The target, a YwqK family antitoxin from Cytophagales: MLAAALAACQAPRGPVGFWSRNRLDAQQERHGPWRAYFDSAATKLASRGHYRHGRPRGHWRYYAYQGQLDHDDRYRSGGLMLVRHFHANGQVARQGQAHLESDSAVVQYYWFGRWLLYDTIGREIGWELYDKGYRMAQGKGATNVSHKPRSSRQGSK

The starting design, a 65-residue minibinder: MTIEELRKDLEEIVKASPDASPFELNQIIWEYLTRVYGEYAPVKVEGDELVIETPDGRFKIPLNN

Structure prediction before any mutation:
């Protein structure tokens, strides 16, 4: 019950034609505008975006149960995703990149590389470093970039 | 977190998400793990199973309700 109140996905079929959404292509793969809901009556929008022949594409938006934008994804080539999470006031709280990899049998999602964290007024307050979903390092404050690695100065000469 | 708490939560999410694609389910589970448990572990959908690669080993949930 509690888990379902925070994370659910129901996507009833929409009407055919003018406001077509939640439809399948000839191969029974999701295609075109897509909307998912927290509830079966489709009154609480959970996410929206597009599929092309079974794969998510473009800009996907994910909403909190209360209606505000929680996070969004922008799909790029090669399974790359650019991801932003938002504070309740709409300012970016955290952003970085993820891989969404798939083959005939496996779908896998993980964060990688540097992720940046921000406070509610847009100031950078930290960072995280991911490798295949594992957090490898993290730090605080925007001043982390003021120090240059000593090895970079040493190695060039 | 306890394995039994996690299993119960994930089974509820799967049951509440009958229309989720493997792509959607993967993201829903990732968001839940990070937000509720603070866990940053890879999540996969393999066939009829949800698989989470925790530092303590693989954790699996059947996807059929």
């Amino acid at each position: 019950m509690l888990a379902a109140a925070l994370a659910a996905c129901q996507a009833p079929r929409g009407p055919v034609g003018f406001w077509s959404r939640n439809r399948l292509d000839a191969q029974q793969e999701r295609h075109g505008p897509w909307r998912a809901y927290f509830d079966s009556a489709a009154t609480k929008l959970a996410s929206r975006g597009h599929y092309r022949h079974g794969r998510p594409r473009g800009h996907w938006r994910y909403y909190a149960y209360q209606g505000q934008l929680d996070h969004d994804d922008r799909y790029r080539s090669g399974g790359l995703m650019l991801v932003r999470h938002f504070h309740a006031n709409g300012q970016v709280a955290r952003q970085g990149q993820a891989h969404l990899e798939s083959d005939s049998a496996v779908v896998q999602y993980y964060w990688f590389g540097r992720w940046l964290l921000y406070d509610t007024i847009g100031r950078e307050i930290g960072w995280e470093l991911y490798d295949k979903g594992y957090r490898m390092a993290q730090g605080k404050g925007a001043t982390n970039v003021s120090h240059k690695p000593r090895s970079s100065r040493q190695g060039s000469k | 977190m306890t394995i039994e708490e996690l299993r119960k939560d994930l089974e509820e999410i799967v049951k509440a998400s009958p229309d989720a694609s493997p792509f959607e389910l993967n993201q829903i589970i990732w968001e839940y793990l990070t937000r509720v448990y603070g866990e940053y572990a890879p999540v996969k959908v393999e066939g009829d199973e949800l698989v989470i690669e925790t530092p303590d080993g693989r954790f699996k949930i059947p996807l059929n309700n």

The site consists largely of target strands. The binder's second helix lies across a hydrophobic patch (target Leu100, Val107, Tyr109 and Trp111) and a polar one (target Tyr62, Asp70, His71 and Asp73). Its first strand pairs with the target backbone from Ala105 to Tyr109, while its first helix and the following loop meet the target's N-terminal segment. All structures and binding effects described here are computed predictions, not measurements. Each mutant is built on and compared with the working design, the best so far.

## Mutant 1: E46F

Binder Glu46, on the first strand, rests against target Val106. With phenylalanine there, the modelled interaction gets much weaker. The mutant cannot be placed reliably on the target, so its contacts offer no explanation, and Glu46 stays.

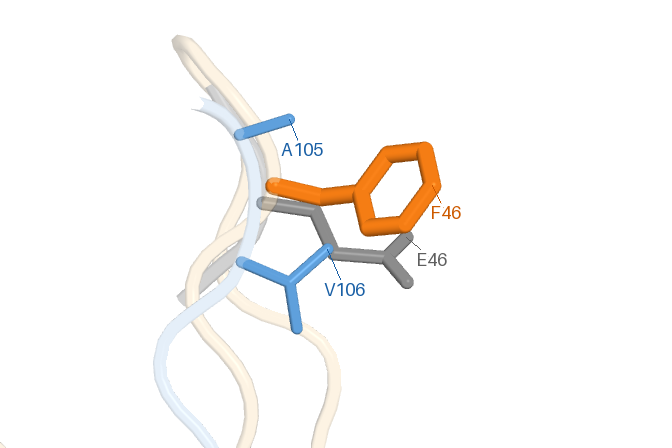
E46F beside target Ala105 and Val106, with the old side chain gray, the new one orange and target residues blue. In every panel, a dashed line is a polar contact in that particular model; the text follows the consensus of the predictions, so the two can differ.

## Mutant 2: D19F

Binder Asp19, in the loop between the helices, touches target Gln10 and Ala11 and makes backbone-mediated hydrogen bonds with Ala11 and Arg30. Phenylalanine is predicted to impair binding. No dependable pose emerges, though the loop may need a small, charged residue here.

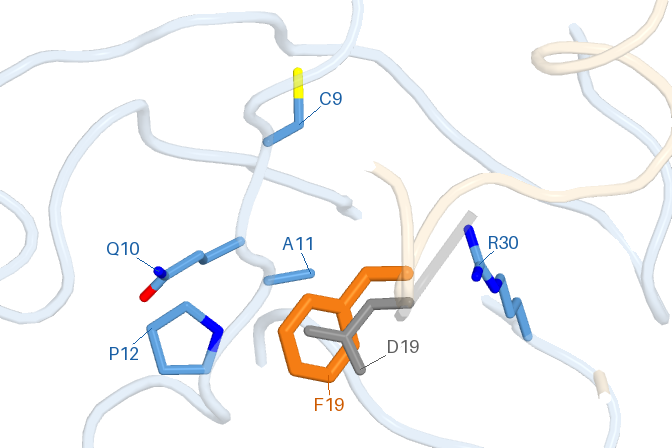
D19F near target Gln10, Ala11 and Arg30.

## Mutant 3: A20E

In the same loop, binder Ala20 sits against target Cys9. The glutamate mutant ranks far lower. Its placement is uncertain, so poor room for a longer, charged side chain is only a possible cause.

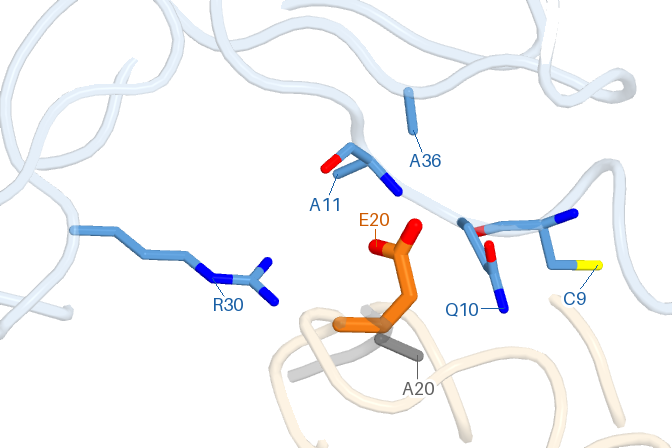
A20E near target Cys9, Gln10 and Arg30.

## Mutant 4: Q27K

Binder Gln27, on the second helix, hydrogen-bonds to target Tyr62 and Asp73 and leans on Tyr109. Lysine is expected to enhance affinity, and Q27K enters the working design. Lys27 still touches those residues, now with a salt bridge to target Asp73 and a hydrogen bond to His71. Pairing opposite charges probably outweighs the backbone hydrogen bonds lost at binder Val43 and Glu53.

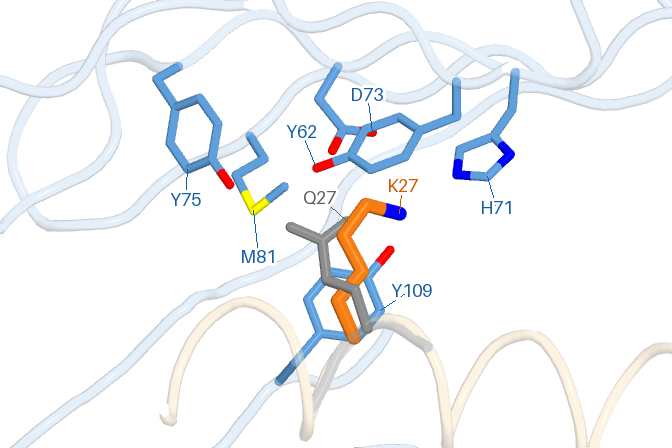
Q27K among target Tyr62, His71, Asp73 and Tyr109.

## Mutant 5: A16E

Binder Ala16, on the first helix, contacts target Ala4. Glutamate makes the modelled interaction weaker. Glu16 only grazes target Cys9, and binder Asp9 and Glu12 lose hold of target Ala3, suggesting that the larger side chain disturbs the local fit.

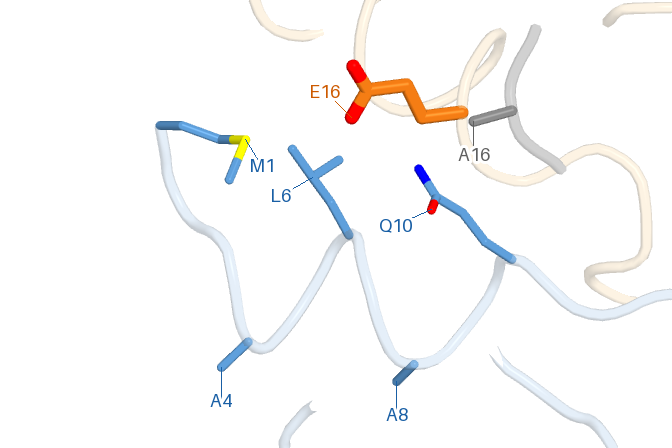
A16E near target Ala4, Leu6 and Ala8.

## Mutant 6: V45A

Binder Val45 pairs its backbone with that of target Val107. Trimming it to alanine is predicted to impair binding. There is no trustworthy pose to inspect, but valine favors strand conformations more than alanine does and may help keep this backbone aligned.

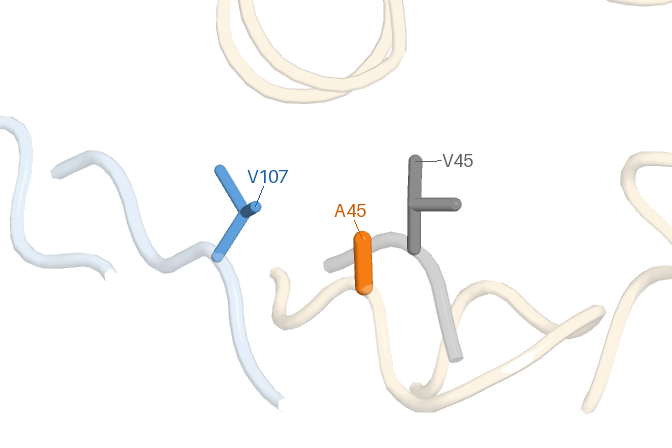
V45A beside target Val107.

## Mutant 7: A16E, S17N, N26V, Y40P

Binder Ala16 touches target Ala4, and binder Ser17 hydrogen-bonds to the backbone of target Cys9. On the second helix, binder Asn26 bonds to the target backbone at Val107 and Tyr109, while binder Tyr40, in the next loop, lies against target Tyr130 and Arg135. Together the edits make the modelled interaction much stronger, and all four are carried forward.

Val26 now sets a nonpolar side chain against target Val107 and Tyr109, Pro40 meets target Trp111 and Tyr130, and binder Val43 regains its backbone bond to target Tyr109. Binder Glu16 and Asn17 hardly reach the target. Better hydrophobic packing and strand pairing are plausible causes, but no single edit can be credited, and A16E alone ranked lower.

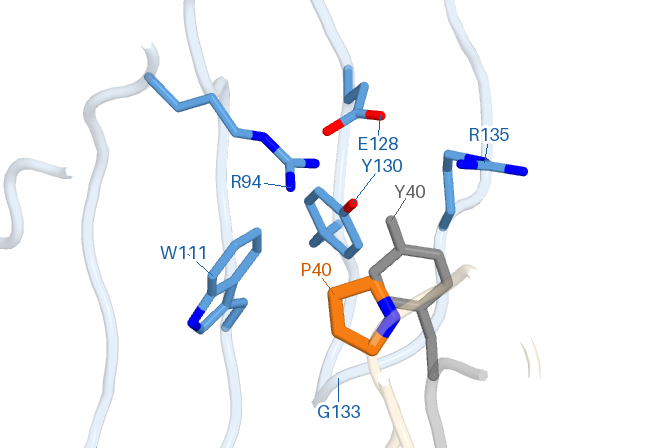
Y40P among target Trp111, Tyr130, Gly133 and Arg135.

## Mutant 8: K27M

Binder Lys27 forms a salt bridge with target Asp73 and lies along Tyr109. Methionine is expected to reduce affinity. It keeps the tyrosine contact but loses the bridge. Since lysine outranks both polar glutamine and nonpolar methionine, its positive charge is probably what matters.

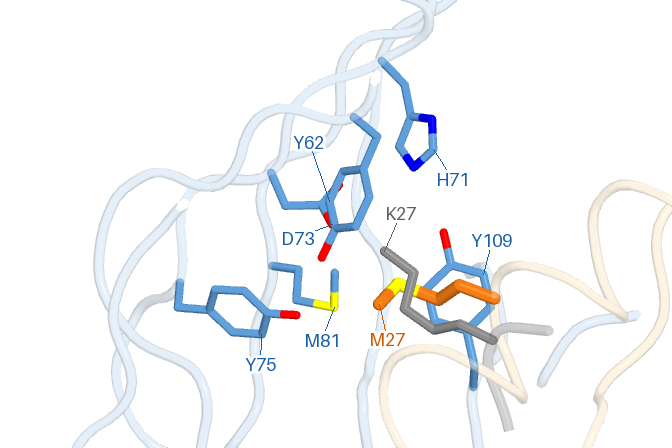
K27M beside target Asp73 and Tyr109.

## Mutant 9: I13T, N17S, P40N, A41E

Binder Ile13, on the first helix, has no consistent target partner. In the binder's loops, Asn17 skims target Ala8 and Cys9, Pro40 rests on target Trp111 and Tyr130, and Ala41 brushes target Tyr109 and Gly133. The combination ranks lower.

Thr13 reaches target Leu6, Ser17 grazes target Ala7, and Asn40 and Glu41 hydrogen-bond to target Gly133 and Tyr134, respectively. These gains may not repay the lost packing of binder Pro40 and Pro42 and the lost backbone bond of Val43, although the edits cannot be separated.

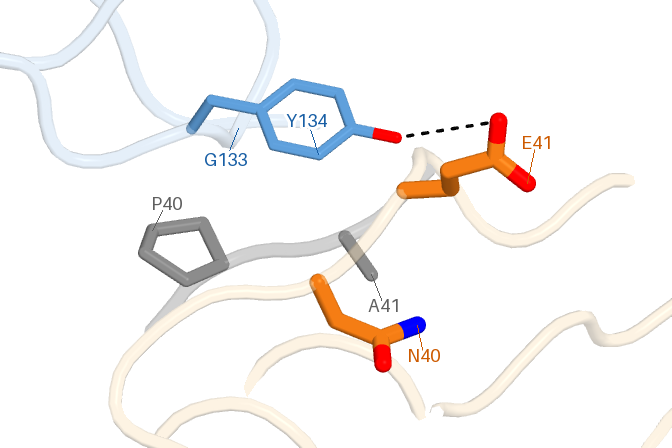
P40N and A41E near target Gly133 and Tyr134, with the old binder overlaid on the new pose.

## Mutant 10: D19N

Binder Asp19 now holds target Arg30 through a backbone hydrogen bond. With asparagine, the modelled interaction gets far weaker. The bond survives, so the contacts do not explain the drop. Asparagine and phenylalanine both remove a negative charge, which hints that the charge is useful.

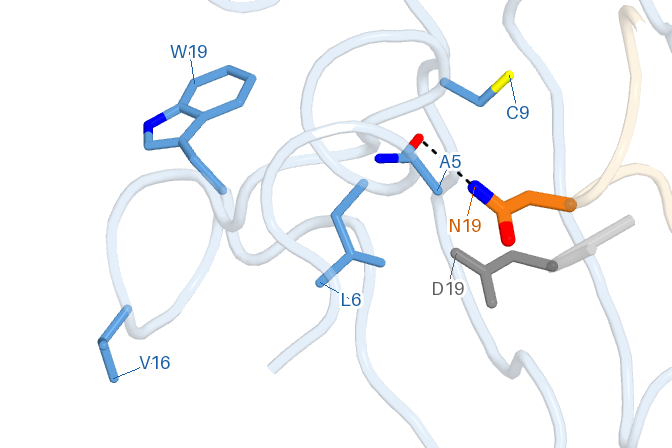
D19N with target Leu6, Cys9 and Trp19.

## Mutant 11: E24M

Binder Glu24, on the second helix, makes a salt bridge with target Arg30. Methionine leaves predicted binding about the same and is not adopted. Met24 settles against target Trp60 and Tyr62 instead, apparently trading a charge pair for packing of similar value.

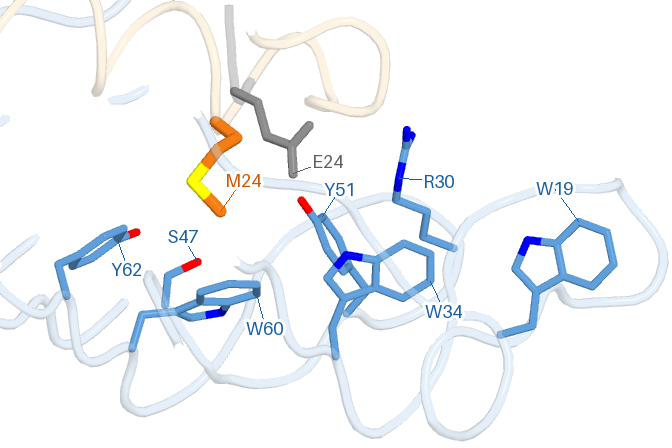
E24M among target Arg30, Trp60 and Tyr62.

## Mutant 12: R35I

Late in the second helix, binder Arg35 touches target Leu2. The isoleucine mutant ranks about level, so arginine stays. Ile35 finds no lasting contact, suggesting that this position contributes little here.

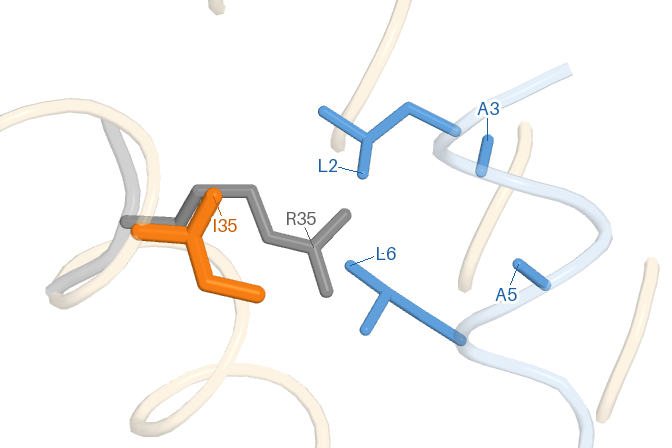
R35I near target Leu2, Ala3 and Leu6.

## Mutant 13: A20P, V26I, E31Q, E46L

Binder Ala20 lightly touches target Arg30, as binder Glu31 does target Leu6 and His71. Binder Val26 sits on target Val107 and Tyr109, and binder Glu46 on target Val106. This set is predicted to impair binding.

Ile26 adds target Gln108, Gln31 hydrogen-bonds to target Asp70, and Pro20 and Leu46 keep the old partners. Nothing here identifies the cause, and added contacts evidently do not guarantee a higher rank.

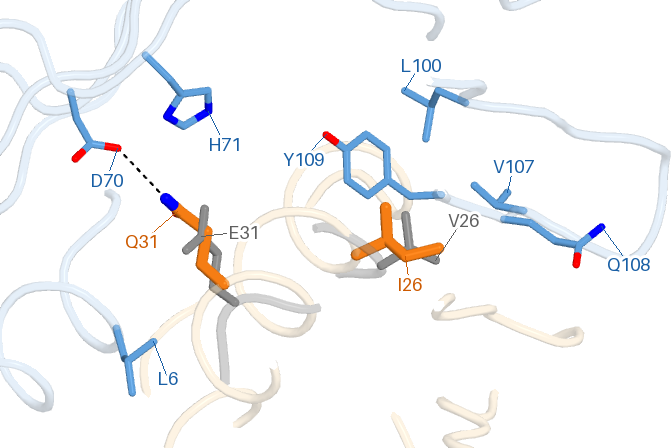
V26I and E31Q with target Asp70, His71, Val107 and Tyr109.

## Mutant 14: S21G

Binder Ser21, just before the second helix, makes glancing contact with target Arg30 and Tyr51. Glycine is expected to reduce affinity. Only the faint Arg30 contact remains. Serine often caps the start of a helix, and flexible glycine may loosen this junction.

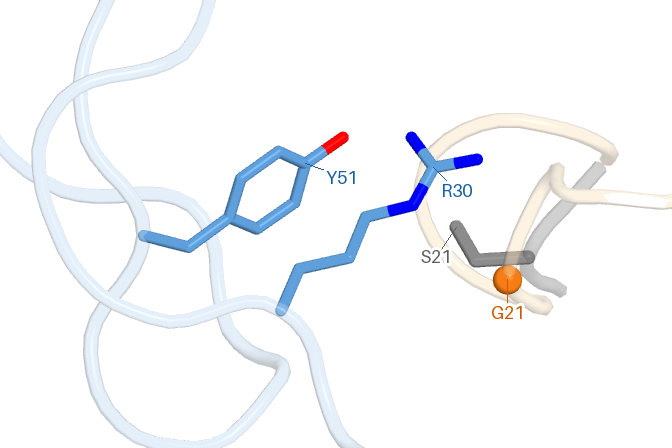
S21G near target Arg30 and Tyr51.

## Mutant 15: E53Y

On the second strand, binder Glu53 only just reaches target Tyr134. Tyrosine ranks far lower. Its contact with Tyr134 is just as marginal, leaving the large drop unexplained.

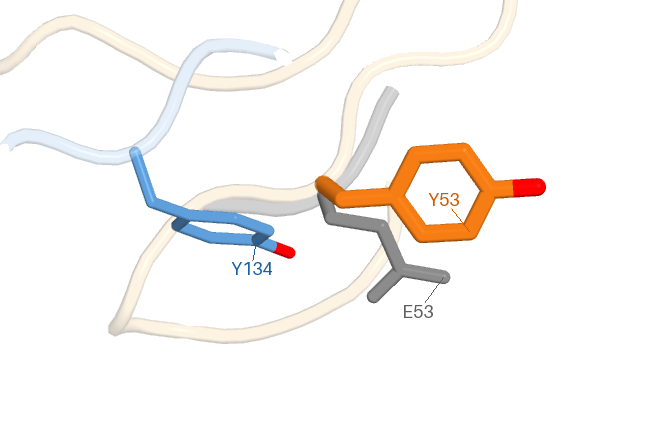
E53Y beside target Tyr134.

## Mutant 16: E46I

Binder Glu46 still lies against target Val106. The modelled interaction gets weaker with isoleucine, although that contact persists. Phenylalanine, isoleucine and, within a group, leucine have all ranked lower here, so glutamate's charge or polarity may matter despite its nonpolar neighbor.

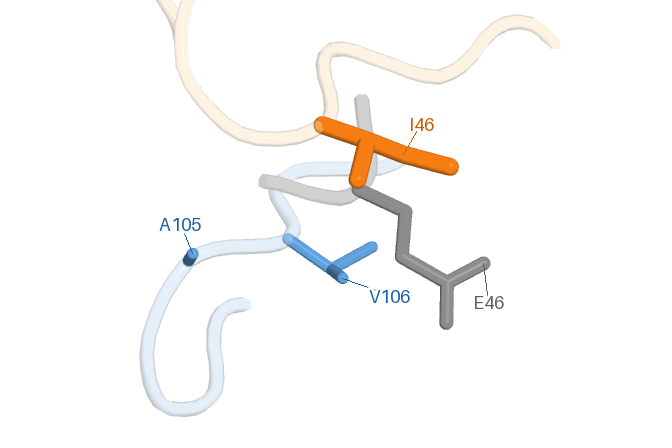
E46I beside target Ala105 and Val106.

## Mutant 17: V43H

Binder Val43, on the first strand, shares a backbone hydrogen bond with target Tyr109. Expected affinity is essentially unchanged with histidine, and valine is kept. His43 loses the bond and merely brushes target Gln108 and Tyr109. A new contact between binder Ile28 and target Ala7 may compensate.

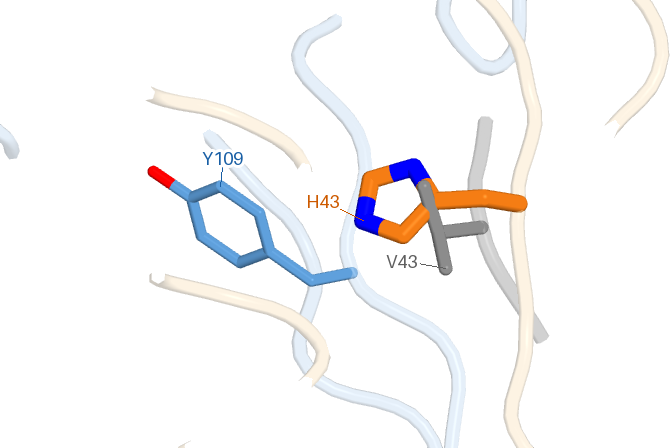
V43H beside target Tyr109.

## Mutant 18: W30M

Binder Trp30, on the second helix, presses against target Tyr109 and Trp111. Methionine is predicted to improve binding greatly, and W30M joins the working design. Met30 keeps both partners, while binder Lys27 gains a hydrogen bond to target Tyr109 and binder Thr34 reaches target Trp111. A slimmer, flexible side chain probably fits these rings better and lets the helix settle.

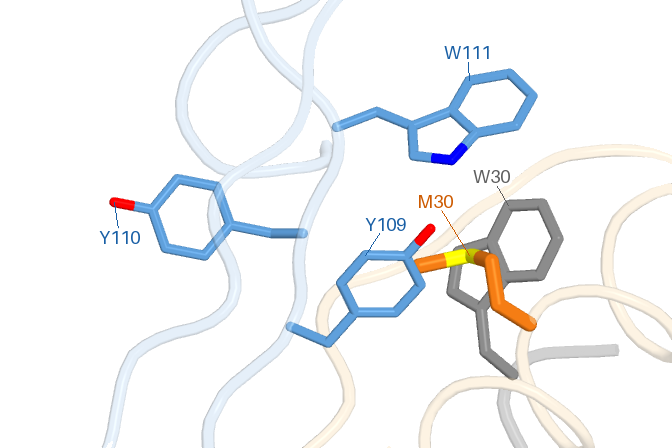
W30M against target Tyr109, Tyr110 and Trp111.

## Mutant 19: F23E

Early in the second helix, binder Phe23 contacts target Arg55, Pro56, Leu100, Ser102 and Val107. The glutamate mutant ranks about the same, so phenylalanine remains. Glu23 gives up Arg55 and Pro56 but retains the others and hydrogen-bonds to target Ser102, which may offset the lost packing.

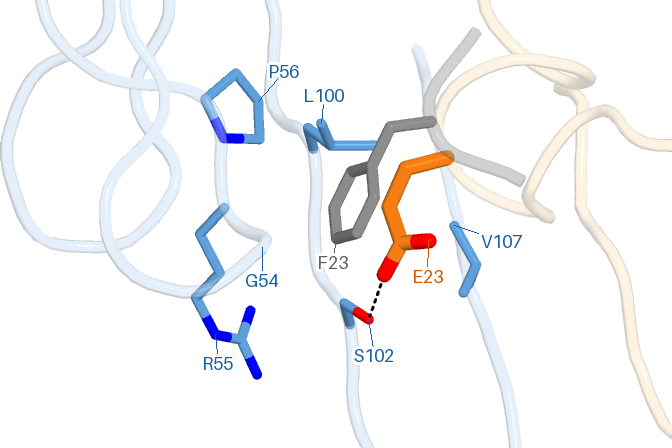
F23E among target Arg55, Pro56, Leu100, Ser102 and Val107.

## The final design and what the target favors

The best design carries A16E, S17N, N26V, Q27K, W30M and Y40P. It ranks far higher than the start, and its interface is predicted with confidence.

Its sequence: MTIEELRKDLEEIVKENPDASPFELVKIIMEYLTRVYGEPAPVKVEGDELVIETPDGRFKIPLNN

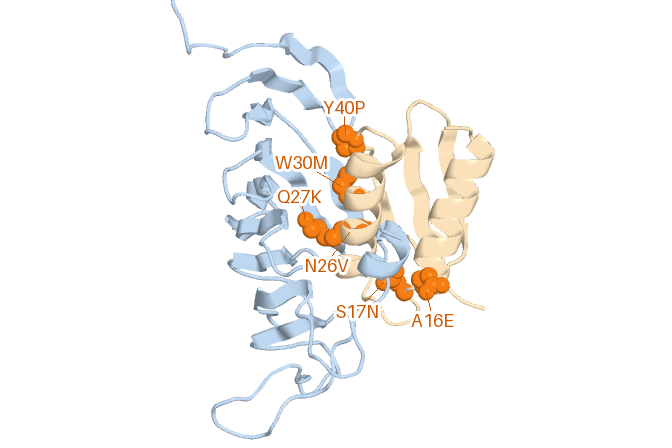
The final complex, with the target pale blue, the binder pale orange and side chains that differ from the start as orange spheres.

The predictions favor an interface carried by the binder's second helix and first strand. The clearest preferences are a positive side chain at binder position 27, facing target Asp73, and a flexible hydrophobic one at 30, against target Tyr109 and Trp111. Compact nonpolar residues at binder positions 26 and 40 appear to suit the same aromatic surface, though that evidence comes only from grouped edits. Along the strand, the predictions favor backbone pairing with target Ala105, Val107 and Tyr109, with valine preferred to alanine at binder position 45.

They also favor keeping the binder's Asp19, Ala20 and Ser21 loop intact. The edits to avoid are hydrophobic or aromatic replacements for binder Glu46 and Glu53, loss of charge at 19 or 27, glutamate at 20 and glycine at 21. Binder positions 23, 24, 35 and 43 each tolerate the one substitution tried, without predicted gain.